# Reshaping a minibinder for an archaeal TPP-binding protein

The target is an archaeal protein containing the N-terminal TPP-binding domain of a thiamine pyrophosphate enzyme. The site is a mostly helical surface that mixes acidic and hydrophobic side chains, and a 91-residue minibinder meets it with its second and third helices.

Target: MNKLDLTDYDIIVGVPCSKFKNILDYSNCIIVTREDEGVALAVGAYLSGKKPLVFVQSSGFMNTLDILTSLCKPYGIKIPLLISLRTKPEHHEFCGMITEDLLKLLRLVEGKDYFLVRE

Starting binder: GGSRKVRRLRRELRELLEEYLPKFSRKADAAAAAARRDGSEEALREVRLIRYLALAMYFAYKFAVEEGDAELLPKTYKRIKKIADEFLSRN

Structure prediction before any mutation:
Amino acid sequence: MNKLDLTDYDIIVGVPCSKFKNILDYSNCIIVTREDEGVALAVGAYLSGKKPLVFVQSSGFMNTLDILTSLCKPYGIKIPLLISLRTKPEHHEFCGMITEDLLKLLRLVEGKDYFLVRE
Amino acid sequence: GGSRKVRRLRRELRELLEEYLPKFSRKADAAAAAARRDGSEEALREVRLIRYLALAMYFAYKFAVEEGDAELLPKTYKRIKKIADEFLSRN
Repeated sequence: MNKLDLTDYDIIVGVPCSKFKNILDYSNCIIVTREDEGVALAVGAYLSGKKPLVFVQSSGFMNTLDILTSLCKPYGIKIPLLISLRTKPEHHEFCGMITEDLLKLLRLVEGKDYFLVRE
Repeated sequence: GGSRKVRRLRRELRELLEEYLPKFSRKADAAAAAARRDGSEEALREVRLIRYLALAMYFAYKFAVEEGDAELLPKTYKRIKKIADEFLSRN
């Protein structure tokens, strides 16, 4: 399974999460407030010939499903995701539990299409 | 500062957006009106898709113009035109 190498990406965009503190330098990232708009920005980067990475926590991953299934997948656009799995506190629990199952249903490959930050 | 060729390519890319965005706006207005009239789920999905596509095209333009990689301008033009034409042919 491929390890995340941030130097592979020209544009790193997403919504901050405490789990990214030791992984990302936010001064080198584009910060957005909506996860689906972060993916739209990444699609724009892809269209311009750049290599994007989108970072979100598991609940924010849920907010990307519309754009991933309505724009990205049907038009053959692949946007790599960095996802922090959160199962605590309890309001994150359900999203954290189903995130890996959803990634499998979307037929995404760990180390290629997404990378997980686990607790 | 860009060359005369770079300025022409940037202008052509801007004109491409100016051609497609009004078409998208009209489709979004029609889809929104249909959704308000009868609650069509398909119309609601179309409005969201159009908005995502327009936003992505805007960001592609920004990256191509502001990041200064002139070699990617023709590729950006082709990619935007391809996805926009594909969307219009489907809808």

Every structure and every effect on binding here is computed, not measured. Each variant makes several swaps in the incumbent, the best binder so far, so a single swap's contribution is hard to isolate.

1. The L55V/A60Q/T76H variant shows far poorer predicted binding than the starting design. Glutamine replaces a small alanine against the target's G44 and L47, while H76 shifts from target S48 to L47. Q60 gains a hydrogen bond to the L47 backbone, but binder L49 loses target L71, suggesting that the added bulk disturbs the fit.

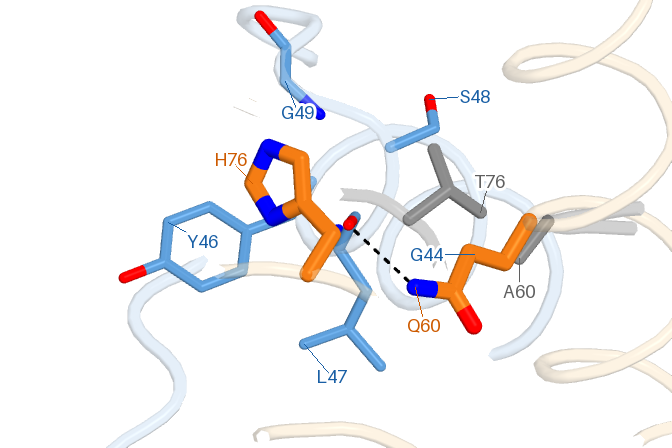
A60Q and T76H near target G44, L47 and S48, with old side chains gray, new ones orange and target residues blue. Each close-up shows one of several predicted models, with close polar atoms joined by dashes; the text counts only contacts that most of the models share.

2. With E18D/Y52R/A56S in place, the binder is predicted to fall far below the incumbent. Binder Y52 hydrogen-bonds to target D36 and rests against D36, D66 and I67. Arginine makes salt bridges to the aspartates instead, which may be a poor trade for the ring's packing. S56 adds a hydrogen bond to the backbone of target A40, and position 18 has no steady target contact.

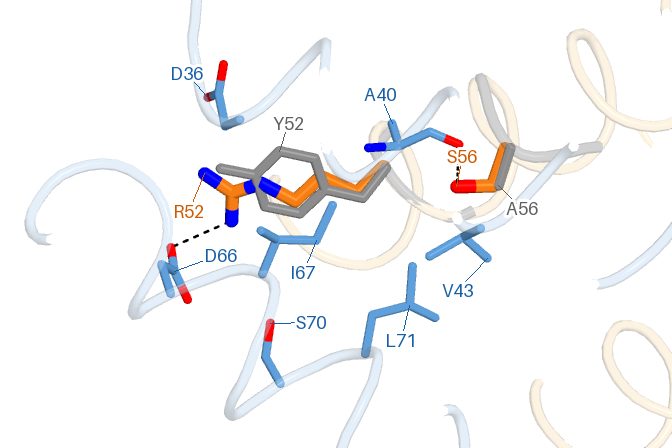
Y52R and A56S beside target D36, A40, D66 and I67.

3. Here E19Y/A56S/F59Y raises predicted binding, and all three swaps carry forward. The hydroxyl of S56 reaches the backbone of target A40 and that of Y59 reaches target E37, while packing against V43 and L41 survives. These hydrogen bonds are a plausible explanation, though Y19 could contribute without steadily touching the target.

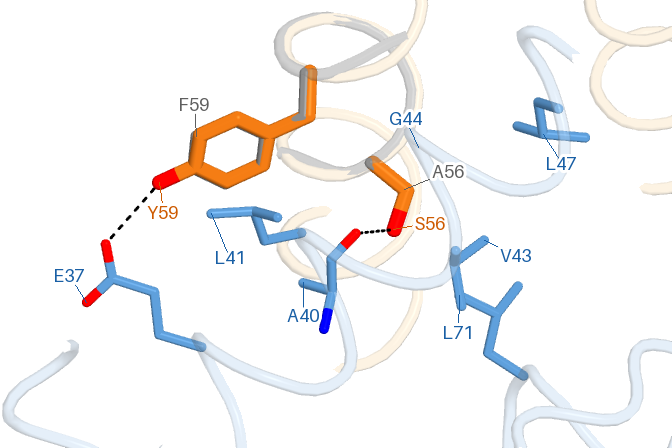
A56S and F59Y with target E37, A40, L41 and V43.

4. The R48E/L53F/N91L variant shows much weaker modelled binding. Binder R48 forms a salt bridge with target D66, whereas glutamate, negative like the aspartate, makes no steady contact. That reversal is the likeliest cause. Meanwhile F53 settles against target L71, and position 91 loses a glancing touch on target Y75.

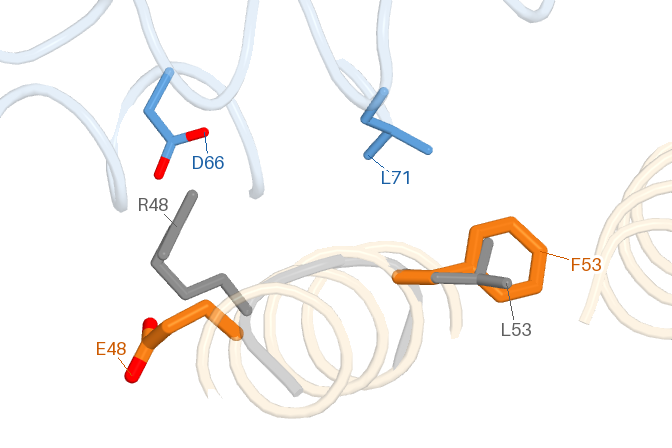
R48E and L53F near target D66 and L71.

5. With Y52H/E67D/L72F in place, the binder is predicted to roughly match the incumbent, which stays. H52 hydrogen-bonds to target D66 instead of D36 and still meets I67, so another polar ring may serve here. D67 trades a salt bridge with target K50 for a backbone hydrogen bond, and F72 lies against target S48 and G49. Gains and losses could be cancelling.

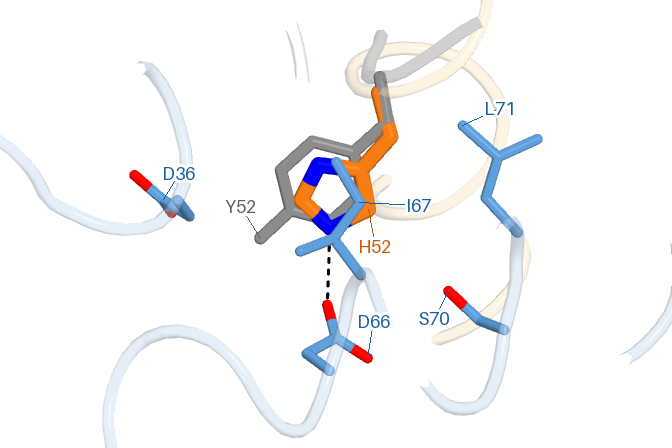
Y52H among target D36, D66 and I67.

6. Here S56A/Y59F/E67D keeps predicted binding about steady, and the incumbent remains. Reverting positions 56 and 59 removes the hydrogen bonds to target A40 and E37, and the shorter D67 hardly reaches target K50. Those bonds therefore look dispensable, and the contacts leave variant 3's gain without a firm explanation.

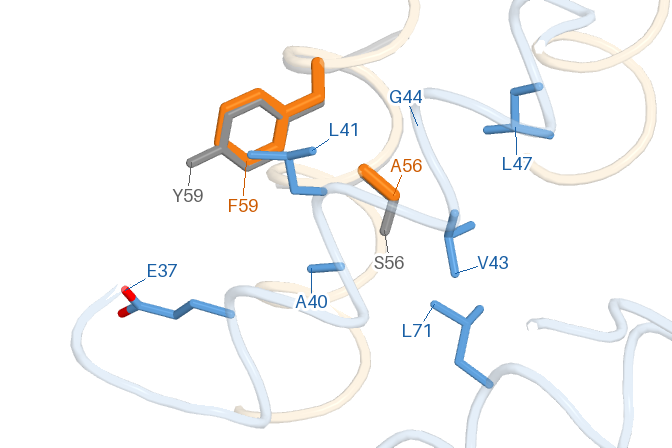
S56A and Y59F beside target E37, A40, L41 and V43.

7. The E42R/L55S/L72T variant shows better predicted binding and becomes the incumbent. Binder L55 leans on target E37 and A40; serine only grazes A40, which binder Y59 now packs against. Neither R42 nor T72 holds a steady target contact. A smaller residue at 55 may let its neighbor settle, but the contacts do not clearly explain the gain.

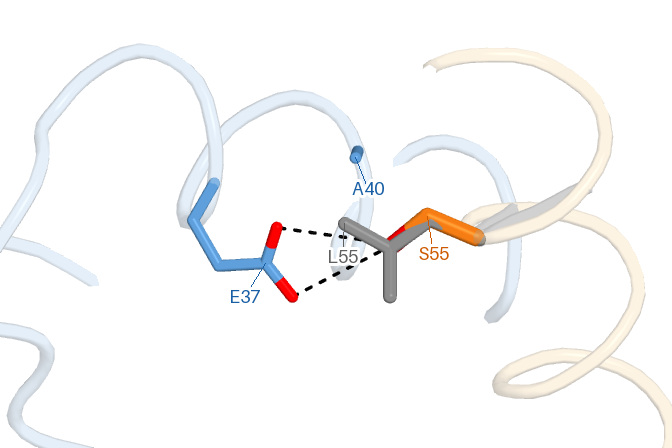
L55S next to target E37 and A40.

8. With Y52R/F63L/F87N in place, the binder is expected to underperform the incumbent by a wide margin. R52 pairs with target D36 and E37 but sits near the target's positive R34. Binder F63 spans target I11, L41, G44, A45 and K50, of which leucine keeps only A45. N87 hydrogen-bonds to target Y75 in place of ring packing. Any of these lost rings could matter.

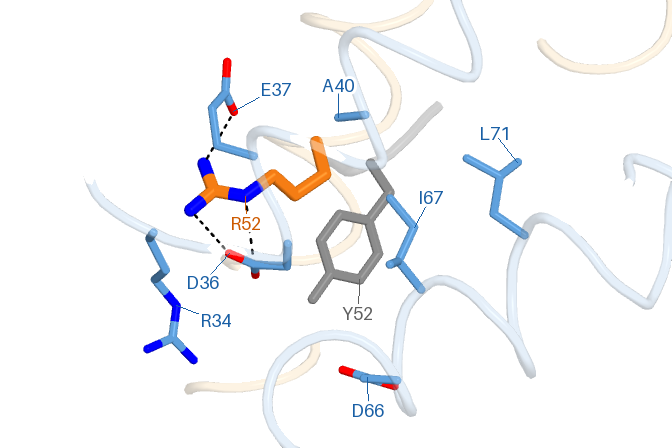
Y52R near target R34, D36, E37 and A40.

9. Here L49A/Y52F/F87Y lowers computed binding. Alanine gives up L49's packing against target S70 and L71, and F52 keeps the ring contacts but cannot hydrogen-bond to target D36. Y87 still rests on target Y75, so the first two swaps are the likelier causes.

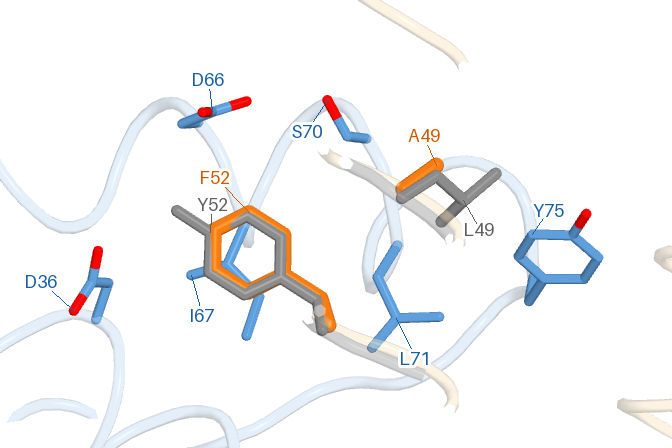
Y52F and L49A with target D36, D66, S70 and L71.

10. The Y59E/E86K/F87Y variant shows essentially unchanged predicted binding and is not kept. E59 loses the hydrogen bond to target E37 but holds on to L41, again suggesting that this bond is optional. K86 gains a hydrogen bond to the backbone of target P74, and Y87 preserves the packing against target Y75.

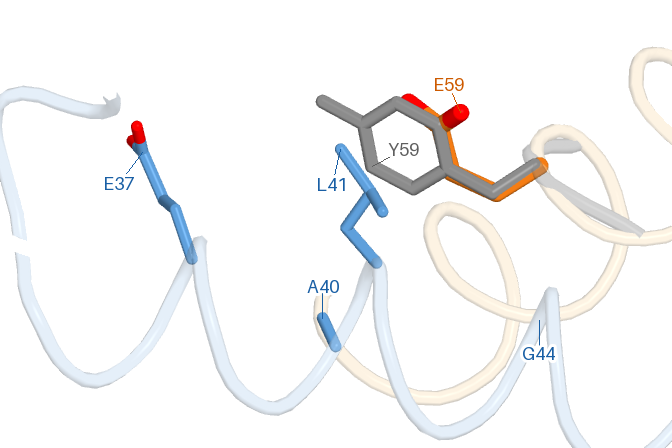
Y59E beside target E37, A40 and L41.

11. With A60Q/I83V/F87Y in place, the binder is predicted to trail the incumbent badly. It cannot be placed reliably on the target, so its new contacts are unknown. Since A60Q also features in variant 1, crowding against target G44 and L47 is a reasonable suspicion, though shortening binder I83 beside target Y75 may contribute.

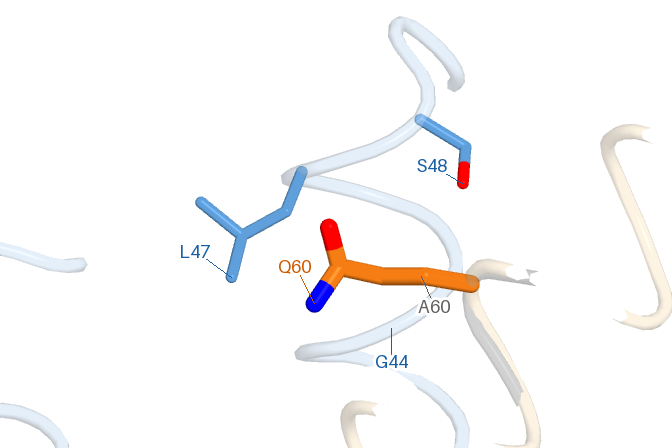
A60Q near target G44, L47 and S48.

12. Here R48Q/I83H/F87Y sharply lowers predicted binding. Neutral Q48 loses the salt bridge to target D66, while H83 touches target Y75 and I77, and Y87 stays on Y75. Together with variant 4, this points to a need for positive charge at 48, but a polar histidine in a hydrophobic spot may also cost something.

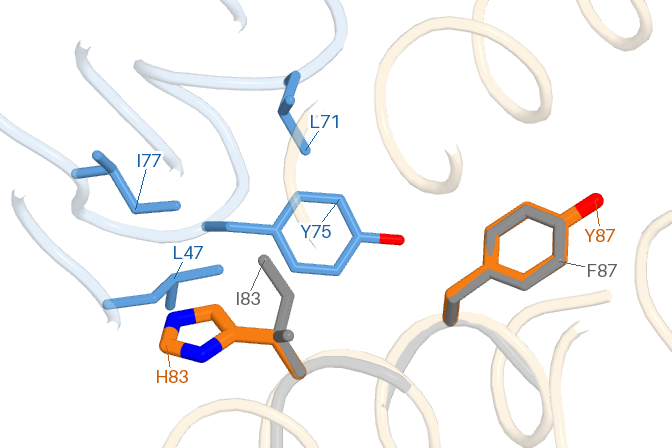
I83H and F87Y beside target Y75 and I77.

13. The Y52P/S56A/I83L variant shows far poorer modelled binding. P52 keeps target I67 but loses D36 and D66, and proline tends to disrupt a helix, making it the main suspect. A56 drops the hydrogen bond to target A40, a loss tolerated in variant 6, while L83 extends its packing from target Y75 to L47 and I77.

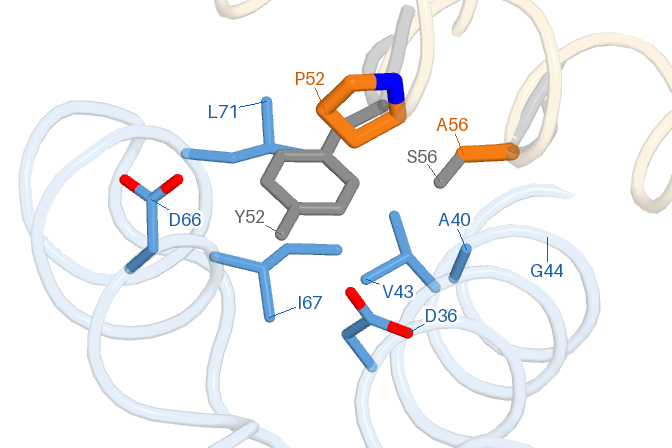
Y52P and S56A with target D36, A40, D66 and I67.

14. With L53F/E67K/F87N in place, the binder is predicted to fall far short of the incumbent. K67 replaces the salt bridge to target K50 with a like charge. N87 only brushes target Y75, and binder E86 and R90 lose hold of it too. Because variants 5 and 6 tolerate losing the K50 bridge, repulsion or the loosened Y75 patch seems more likely responsible. F53, again against target L71, cannot be excluded.

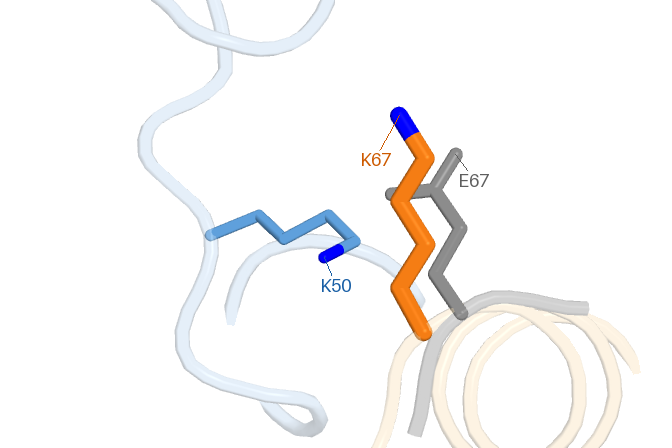
E67K next to target K50.

15. Here S55F/R79A/N91M reduces predicted binding. F55 covers target E37 and A40 while binder Y59 loses A40, reversing the shift in variant 7. A79 still touches target L47 but loses the hydrogen bond to its backbone, and M91 makes no steady contact. Either bulk at 55 or the missing arginine could explain the drop.

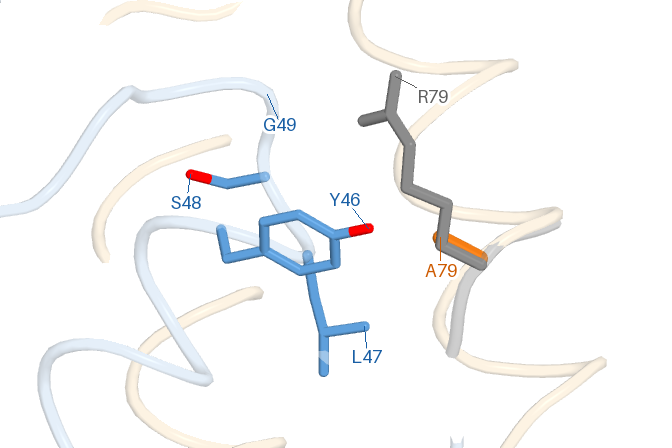
R79A near target Y46, L47 and S48.

16. The Y52L/Y59H/F63W variant shows poorer predicted binding. L52 and H59 lose the hydrogen bonds to target D36 and E37, and binder R48 switches from target D66 to D36, close to the like-charged R34. W63 covers the same residues as phenylalanine, so the rearrangement around position 52 is the more visible candidate.

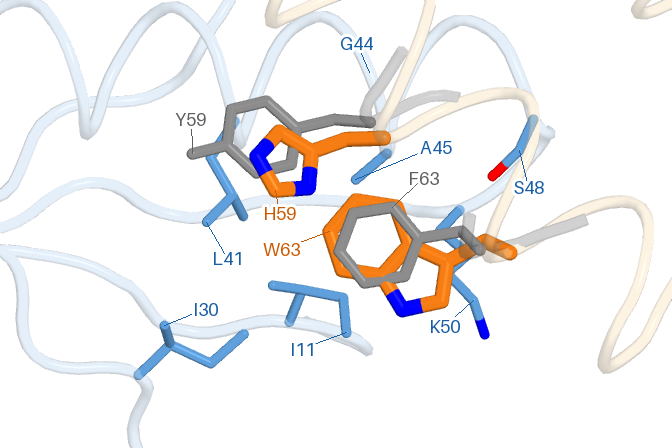
F63W and Y59H with target I11, L41, G44, A45 and K50.

The best design overall is variant 7, which carries E19Y/E42R/L55S/A56S/F59Y/L72T. It is predicted to bind better than the start, with a confidently modelled interface.

Final binder: GGSRKVRRLRRELRELLEYYLPKFSRKADAAAAAARRDGSERALREVRLIRYLASSMYYAYKFAVEEGDAETLPKTYKRIKKIADEFLSRN

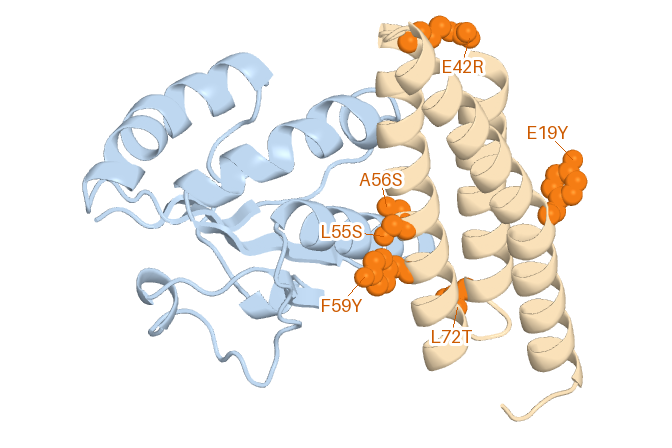
The final complex, with the target pale blue, the binder pale orange and side chains that differ from the start as orange spheres.

On binder helix 2, the predictions favor arginine at 48 for target D66, leucine at 49 against S70 and L71, and a hydrogen-bonding ring at 52 for the acidic D36/D66 patch. They favor small side chains at 55, 56 and 60, facing the target helix from A40 to L47, and an aromatic ring at 63. Position 59 seems more forgiving, with every version tried touching target L41.

On helix 3, they favor isoleucine at 83 and phenylalanine or tyrosine at 87 around target Y75, with R79 retained beside target L47. Although these swaps come only in combinations, the predictions argue against removing the positive charge at 48, placing arginine or proline at 52, enlarging 53 or 60, setting a lysine opposite target K50, or giving up the rings at 63 and 87.